A loop histidine stood out on the target, a DUF922 domain-containing protein: a strand, a loop and a helix of the 63-residue starting minibinder all converged on it.

Target sequence: MIKIFLFSLISFFCVQEEPTIAWHPNKALLWSDFKATPIEHHDVVAVTASGLSFHYSTTRYSTGRIDYKFEVTAHFYPEKSWYDKDGVTDITLDHERLHFDITELHARKFRKRVRDTKFSSNIDAEMDVINVSMNEELRKMQQAYDLETQHSRDPEKQMEWQSYISKELDKMKAYAQ

Starting binder: MSEDKIIELETVPSQAPPNVSISVGDDSDYDPEKYQKITDELQKEYEKENPPIKIKIRIKIKQ

Predicted starting complex, target first:
């Protein structure tokens, strides 16, 4: 029997030093959540920063069995997000809110991808592949959304994307937190 | 139970660099290549402040 105490209890918070807002179905972003100082060098009237947080644990047994637990969370970054109060409209806020909804959709897709994977003894490498691919998929959809809506300027495309993402979130409701 | 835990591993929470998106004002000529370039520049700046996803591991060994 070998007992080894914890090698390190420190640094688990080193990755999350900054305030964030976790996505919630009943708590839409407000302009007051956009706390960064605006940059005035461009036509840009709003900036949204959001992303995925991921962690997991594994237990390996003498039989070769591996158990795991995991958590994925969509976060908004108030101190990296800003708006120009003289340049934004109500459609602008709807546009920024949907950026965060798209991040939540990818949190749900991430949770599904993990649950659907039959992991091998290489679970750490397999988890990393999932994490990288889900973040690539998120970036691609965020870019497509901005291009199709002309970065918040196309009301018709904005409404189409809102309907599309609402339906996709509902399809994935089993993977909500 | 006929099996023992050998290794417990735990990551810390890791975050991708924030995904940065911009909105453009109504009174400007729209040029998608310009705004994609601005987005890419902001994204690179934020990636410097939030380095790529990293995984830290804690190990417990128990018989």
């Amino acid at each position: 029997m070998i007992k080894i105490f914890l090698f390190s209890l420190i640094s688990f918070f080193c990755v999350q030093e900054e305030p964030t807002i976790a996505w919630h179905p009943n708590k839409a972003l407000l302009w007051s959540d956009f706390k960064a100082t605006p940059i005035e060098h461009h036509d840009v009237v709003a900036v949204t920063a959001s992303g995925l947080s991921f962690h997991y644990s594994t237990t390996r047994y003498s039989t070769g069995r591996i158990d795991y637990k995991f958590e994925v969370t969509a976060h908004f970054y108030p101190e990296k997000s800003w708006y120009d109060k003289d340049g934004v409209t109500d459609i602008t806020l709807d546009h920024e809110r949907l950026h965060f909804d798209i991040t939540e959709l990818h949190a749900r897709k991430f949770r599904k991808r993990v649950r659907d994977t039959k992991f091998s003894s290489n679970i750490d490498a397999e988890m990393d592949v999932i994490n990288v691919s889900m973040n690539e998929e998120l970036r691609k959809m965020q870019q497509a959304y901005d291009l199709e809506t002309q970065h918040s300027r196309d009301p018709e495309k904005q409404m189409e994307w809102q309907s599309y993402i609402s339906k996709e979130l509902d399809k994935m409701k089993a993977y909500a937190q | 139970m006929s099996e023992d835990k050998i290794i417990e591993l735990e990551t810390v929470p890791s975050q991708a660099p924030p995904n940065v998106s911009i909105s453009v004002g109504d009174d400007s000529d729209y040029d998608p290549e310009k705004y994609q370039k601005i987005t890419d520049e902001l994204q690179k700046e934020y990636e410097k402040e939030n380095p790529p996803i990293k995984i830290k591991i804690r190990i417990k060994i128990k018989q």

Besides surrounding this residue, His151, the binder paired its backbone along much of the target stretch from Asp43 to Ser62. All structures and outcomes were computed predictions, and none was confirmed by experiment. Each trial swapped binder residues in the incumbent, the best design so far, and swaps were carried forward only where stated.

Trial 1 combined Val20→Leu and Tyr35→His. Val20 had grazed target Val47, while Tyr35 had touched target Asp43 and His151. The variant scored level with the incumbent. Leu20 packed against target Val47 and Ala49 but His35 lost His151, so the changes may have offset each other.

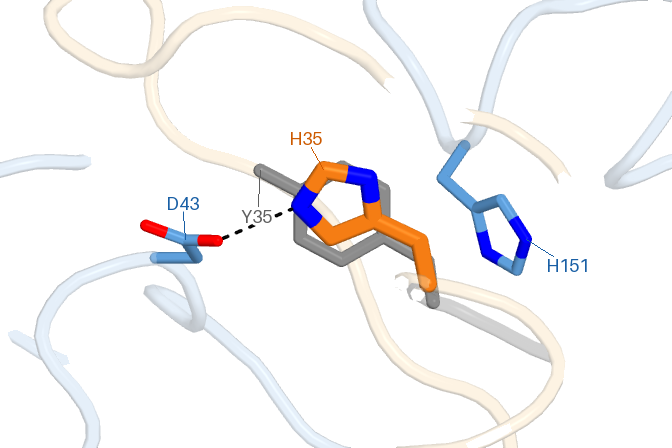
Tyr35→His beside target Asp43 and His151, with the old side chain gray, the new one orange and target residues blue. Each close-up shows one of several predicted models, with close polar atoms joined by dashes; the text follows the consensus of the predictions, so the two can differ.

Trial 2 made Ile6→Pro, Ser14→Ala and Ala16→Thr, at positions backbone-bonded to target Arg60, Phe54 and Leu52, respectively. It scored above the incumbent, and all three swaps were kept. Ala14 retained its backbone pairing, whereas Pro6 and Thr16 lost theirs and rested on target Tyr61 and Asn135. Binder Asp4 gained hydrogen bonds to target Thr63. The chain may have settled into a better fit, though no swap could be credited alone.

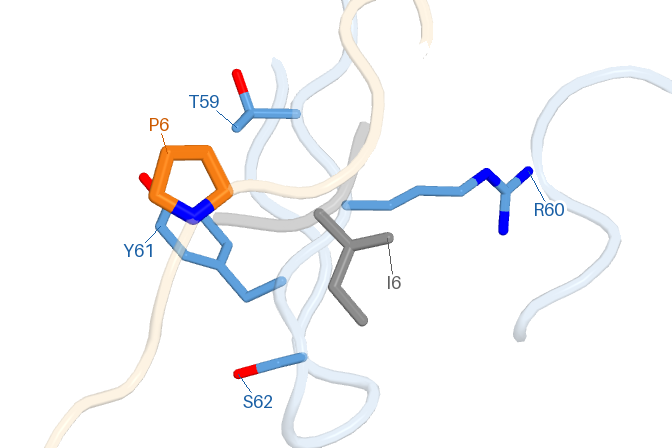
Ile6→Pro beside target Thr59 through Ser62.

Trial 3 introduced Glu8→Arg, Ala14→Glu and Asp29→Glu. Glu8 had formed a salt bridge with target Arg60, Ala14 had paired with target Phe54, and Asp29 had brushed target Arg153. The score hardly moved. Glu14 hydrogen-bonded to target Asn131, a gain perhaps cancelled by like charges: Glu14 lay near target Asp128, and Arg8 near Arg60.

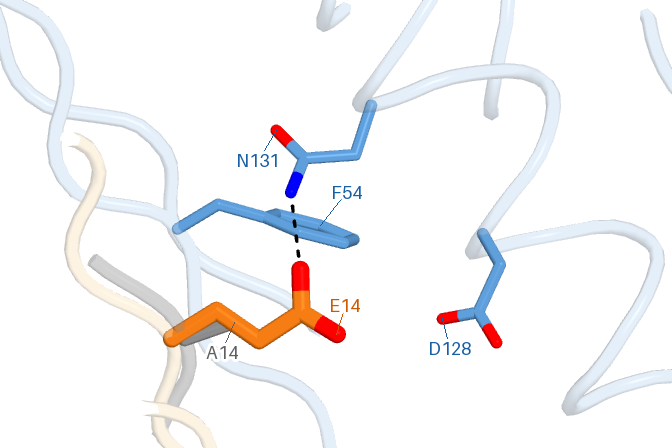
Ala14→Glu with target Phe54, Asp128 and Asn131.

In trial 4, Pro32→Glu and Lys44→Glu replaced a residue skimming target Leu147 and one without a steady partner. The design scored on a par with the incumbent. Glu32 packed against Leu147 and hydrogen-bonded to target His151 while binder Tyr30 lost its bond there, apparently an even trade.

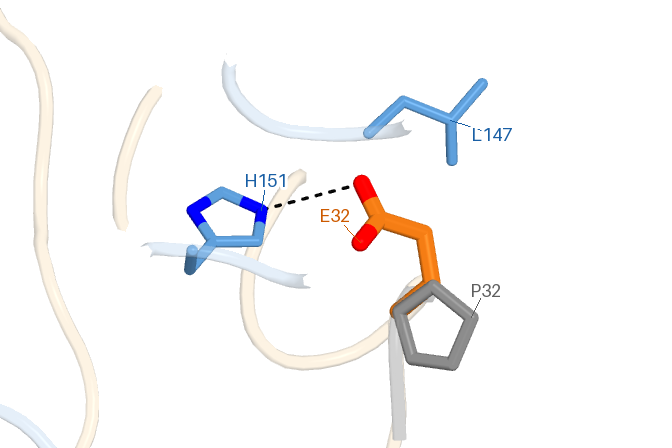
Pro32→Glu with target Leu147 and His151.

Trial 5 paired Gly25→Trp with Asp29→Ala. Gly25 had bonded to the backbone of target Asp43, and Asp29 had scarcely reached target Arg153. This pair scored below the incumbent. Trp25 kept the bond and added packing on target Val45, so the contacts did not explain the drop.

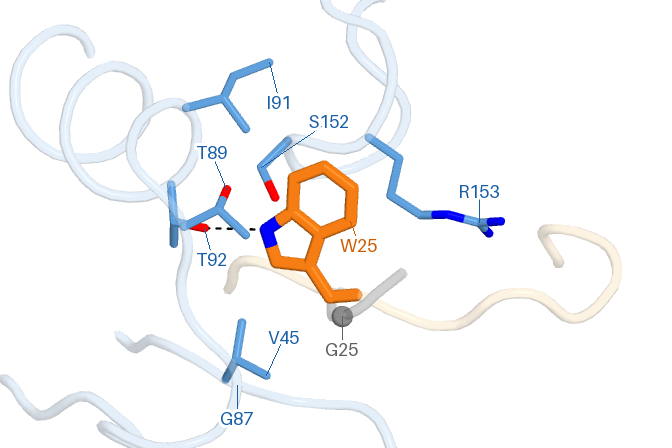
Gly25→Trp near target Val45, Thr92 and Arg153.

Trial 6 tested Glu10→Pro and Ile22→Val. Glu10 had paired with the backbone of target Thr58, and Ile22 had lain against target Val44 and His151. The score fell below the incumbent's. Val22 no longer reached His151, and Pro10 had no steady contact. Proline lacks an amide hydrogen and probably interrupted the strand pairing, although its effect was not isolated.

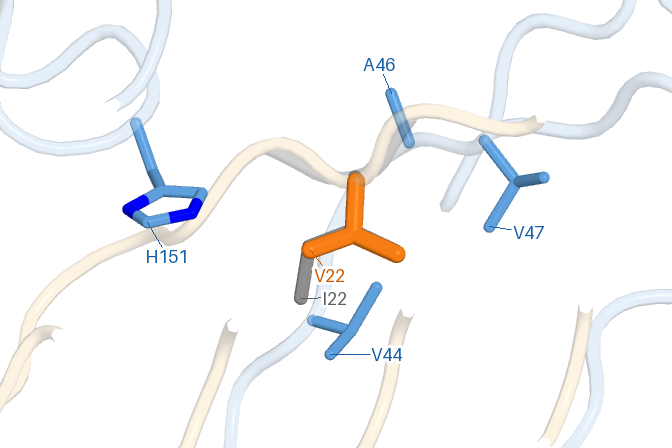
Ile22→Val with target Val44 and His151.

Trial 7 brought together Ala14→Glu, Asn50→Gln and Ile57→Leu. Ala14 had paired with target Phe54, Asn50 had grazed target Glu18 and Lys80, and Ile57 had brushed target Leu9. The result scored below the incumbent. Gln50 packed against Lys80, but Glu14 lost the pairing and binder Asp4 left target Thr63. Since Glu14 had been tolerated earlier, the combination may have shifted the strand.

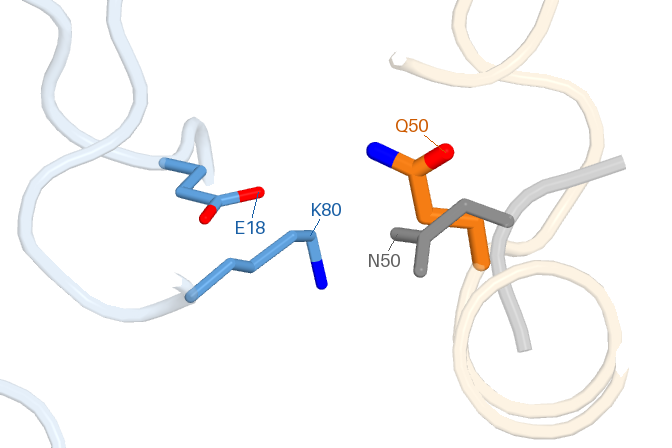
Asn50→Gln with target Glu18 and Lys80.

Trial 8 comprised Ile7→Ala, Gly25→Ala and Arg58→His. Ile7 had covered target Arg60 through Ser62, Gly25 had bonded to target Asp43, and Arg58 had formed a salt bridge with target Asp124. It scored far below the incumbent. Ala25 kept its bond, but Ala7 made only faint contact, the salt bridge vanished, and binder Asp4 lost target Thr63. A loosened N-terminal segment was a plausible cause.

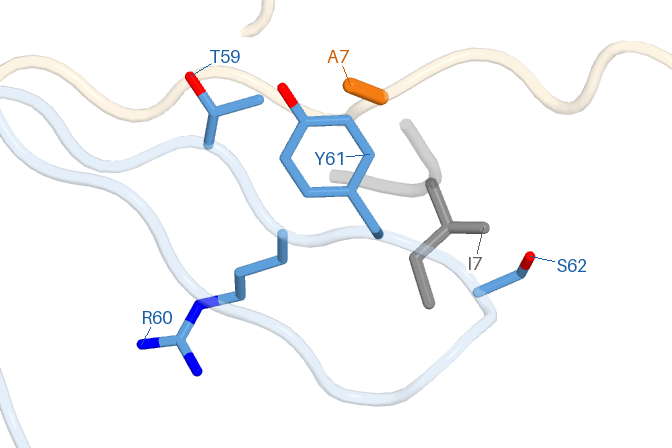
Ile7→Ala beside target Thr59 through Ser62.

Trial 9 made Asp4→Thr, Gly25→Gln and Lys56→Gln. Asp4 had engaged target Tyr61, Thr63 and Arg65, Gly25 had bonded to target Asp43, and Lys56 had skimmed target Asp124. The score landed far below the incumbent's. Gln25 added packing on target Val45, but Thr4 merely grazed target Ser62, to which binder Lys5 no longer bonded. Losing the aspartate's charge and hydrogen bonds may have unseated this end.

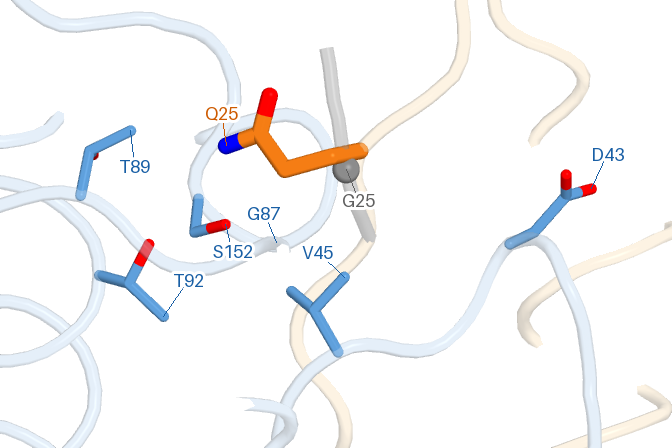
Gly25→Gln near target Asp43, Val45 and Ser152.

In trial 10, Ser23→Val removed a hydroxyl bonded to target Glu96, and Ile53→Val altered a position with no stable contact. The variant scored below the incumbent. Val23 kept its backbone pairing and packed widely, including against target Thr92, His95 and Glu96. Nonpolar contact probably could not replace a hydrogen bond in this largely polar pocket.

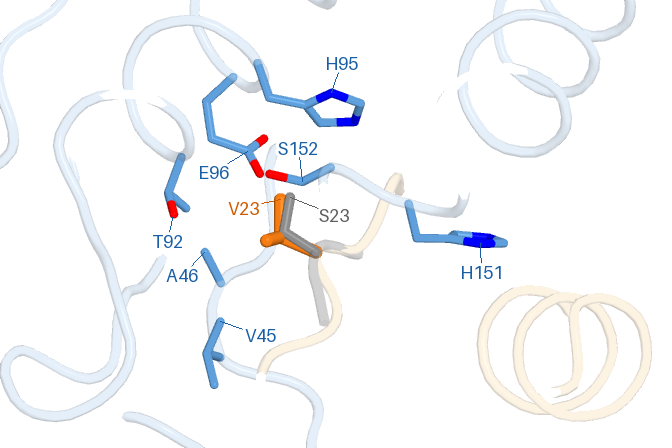
Ser23→Val among target Thr92, His95 and Glu96.

Trial 11 combined Glu8→Met, Pro18→Gly and Ile55→Ala. Glu8 had been salt-bridged to target Arg60, Pro18 had rested on target Ala49, Ser50 and Tyr77, and Ile55 had lacked a steady partner. Together they scored below the incumbent. Met8 lost the salt bridge and Gly18 most of its packing. Because trial 3 had tolerated losing that bridge, the flexible glycine was a likelier cause, though Ala55 might have affected the fold.

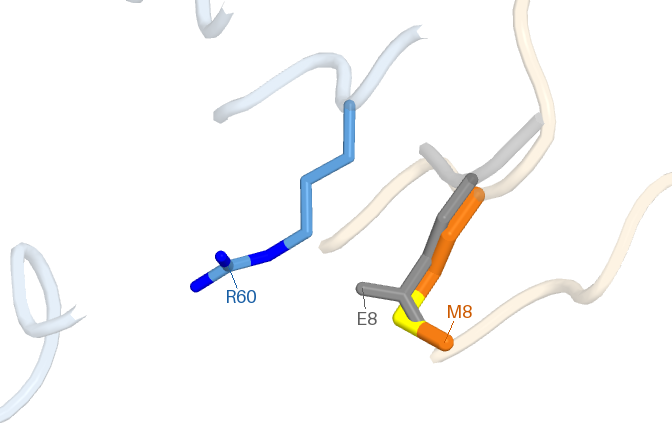
Glu8→Met with target Arg60.

Trial 12 introduced Leu9→Ile and Pro13→Phe. Leu9 had packed against target Thr59, while Pro13 had only brushed target Phe54 and His55. The design scored above the incumbent and replaced it. Ile9 made little contact, but Phe13 lay against target Cys14 and His55, suggesting that the aromatic ring covered surface proline could not reach.

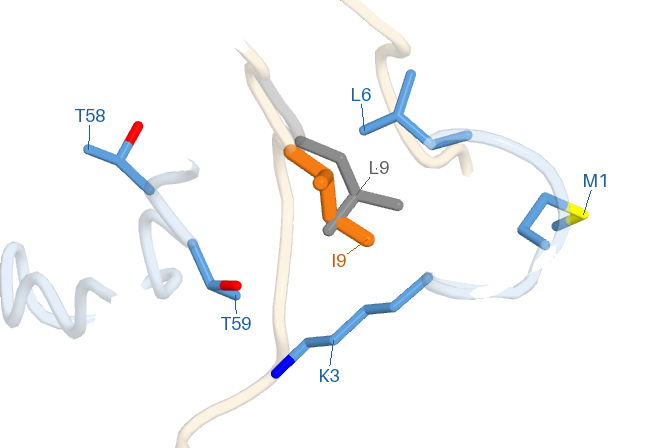
Leu9→Ile near target Lys3, Thr58 and Thr59.

Trial 13 tested Glu8→Ile, Asn19→Ser and Ile57→Ala, at positions touching target Arg60, Ser50 and Ile10, respectively. The score was essentially unchanged. Each position kept its partner, though Ile8 formed no salt bridge. Backbone pairing probably mattered more than side-chain identity at binder positions 8 and 19.

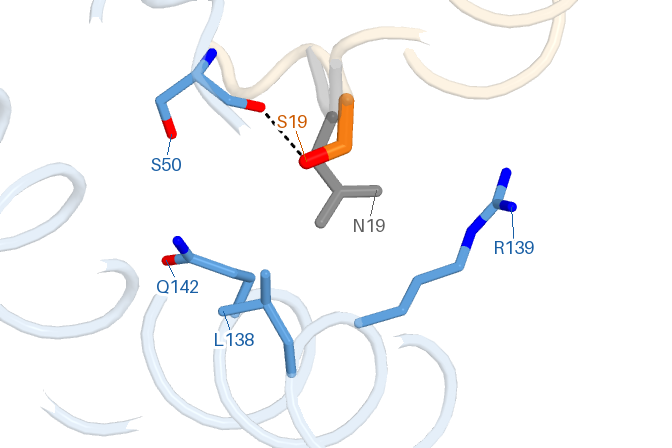
Asn19→Ser near target Ser50 and Gln142.

Trial 14 made Lys5→Arg, Pro6→Tyr and Val24→Phe. Lys5 had bonded to target Ser62, Pro6 had touched target Tyr61, and Val24 had packed against target His151 and Arg153. This set scored below the incumbent. Arg5 kept its bonds, Tyr6 added target Thr59, and Phe24 exchanged Arg153 for target Asp43 and Val44. The larger rings may have fitted less well, but the cause remained unclear.

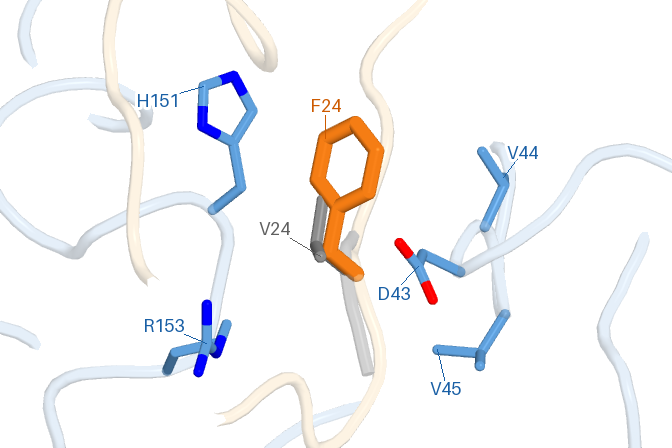
Val24→Phe among target Asp43, Val44, His151 and Arg153.

In trial 15, Lys5→Gln and Ile7→Val changed residues backbone-bonded to target Ser62 and Arg60. The variant scored about even with the incumbent. Both pairings survived and Val7 still covered target Arg60 through Ser62, so a smaller branched side chain appeared sufficient.

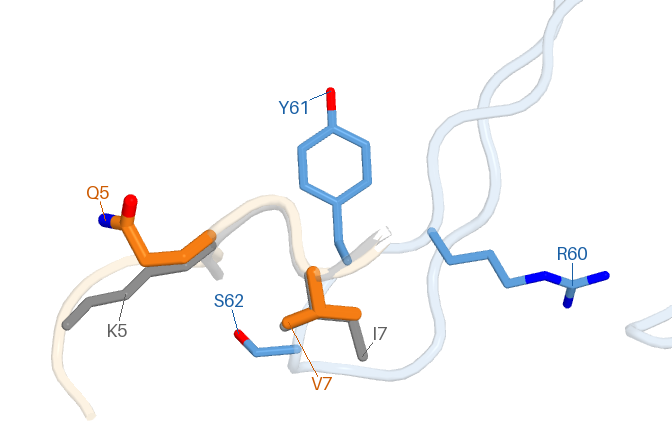
Ile7→Val and Lys5→Gln beside target Arg60, Tyr61 and Ser62.

Trial 16 paired Thr11→Ser with Gly25→Pro. Thr11 had touched target Ile10 and Ser57, and the Gly25 backbone had bonded to target Asp43 and Arg153. No clear change in score followed. Ser11 met target Leu6, while Pro25 traded the Asp43 bond for packing on target Asp43 and Val45. A new salt bridge from binder Asp26 to Arg153 may have helped compensate.

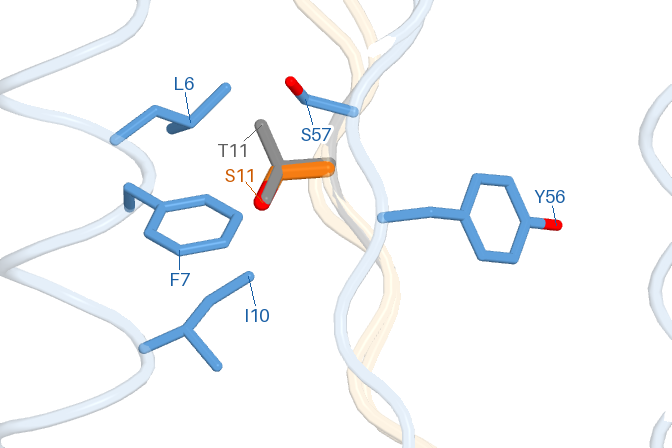
Thr11→Ser near target Leu6, Ile10 and Ser57.

Trial 17 applied Ile9→Leu and Ile59→Leu. Ile9 had grazed target Lys3, Thr58 and Thr59, and Ile59 had rested on target Leu6. It scored level with the incumbent. Leu59 kept its contact, and the restored Leu9 packed against Lys3 and Thr59. The harmless reversal pointed to Phe13 as the likelier source of the gain in trial 12.

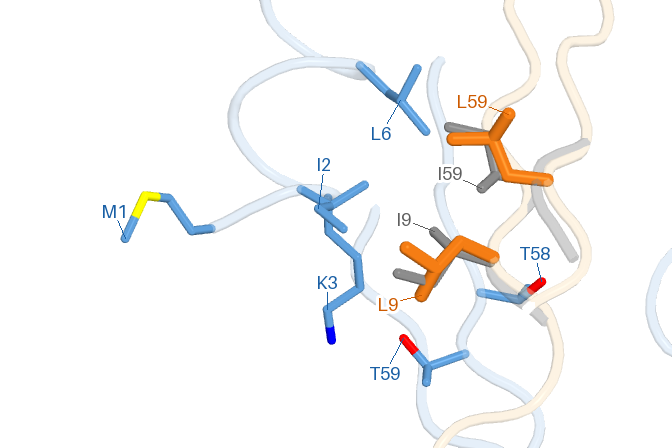
Ile9→Leu and Ile59→Leu near target Lys3, Leu6 and Thr59.

Trial 18 combined Ala14→Lys, Ile22→Thr and Ile59→Tyr. Ala14 had paired with target Phe54, Ile22 had touched target Val44 and His151, and Ile59 had met target Leu6. The score stayed close to the incumbent's. Lys14 formed a salt bridge with target Asp128, perhaps balancing the loss of His151 by Thr22 and of Leu6 by Tyr59.

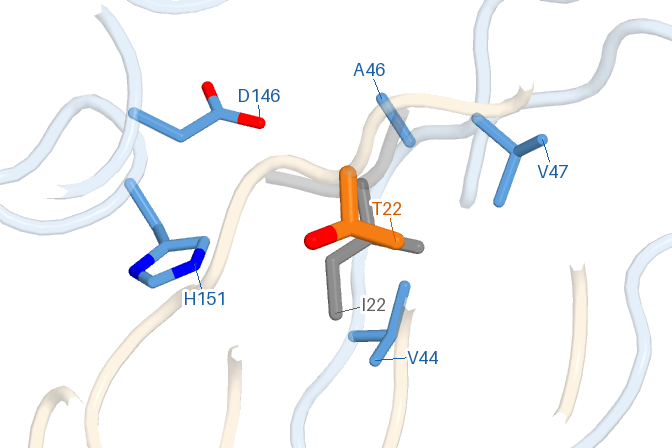
Ile22→Thr with target Val44 and His151.

The best design came from trial 12 and scored far above the start, carrying Ile6→Pro, Leu9→Ile, Pro13→Phe, Ser14→Ala and Ala16→Thr. Its interface was predicted with confidence.

Final binder: MSEDKPIEIETVFAQTPPNVSISVGDDSDYDPEKYQKITDELQKEYEKENPPIKIKIRIKIKQ

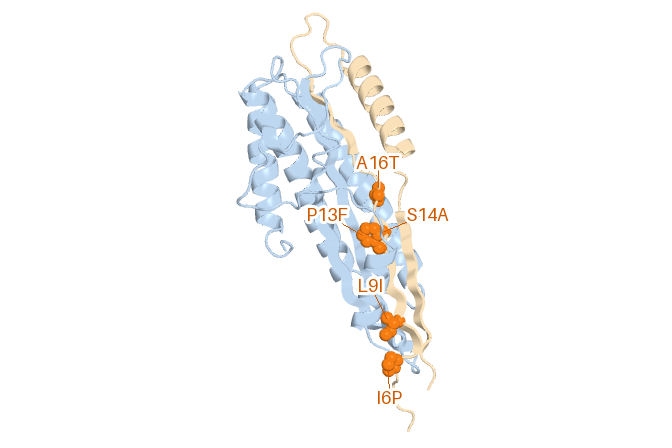
The final complex, with the target pale blue, the binder pale orange and side chains that differ from the start as orange spheres.

The predictions favored a binder that paired its backbone along the target's strands and was secured at both ends. At one end, that meant Asp4 by target Thr63 and Arg65, Pro6 on target Tyr61, and a branched hydrophobic residue at binder position 7. In the middle, they favored an aromatic ring at position 13 against target Cys14 and His55, Thr16 on target Asn135, and Pro18 on target Tyr77. At the other end, they favored a small hydroxyl at position 23 for target Glu96 and a compact Val24 beside target His151. Binder positions 8, 14 and 19 accepted different side chains when their pairing survived. The changes to avoid, each inferred from combined swaps, were proline at position 10, loss of Asp4, very small residues at 7 or 18, valine at 23, and large rings at 6 or 24. Position 25 was safest as glycine: proline was tolerated, but tryptophan, alanine and glutamine appeared only in lower-scoring designs.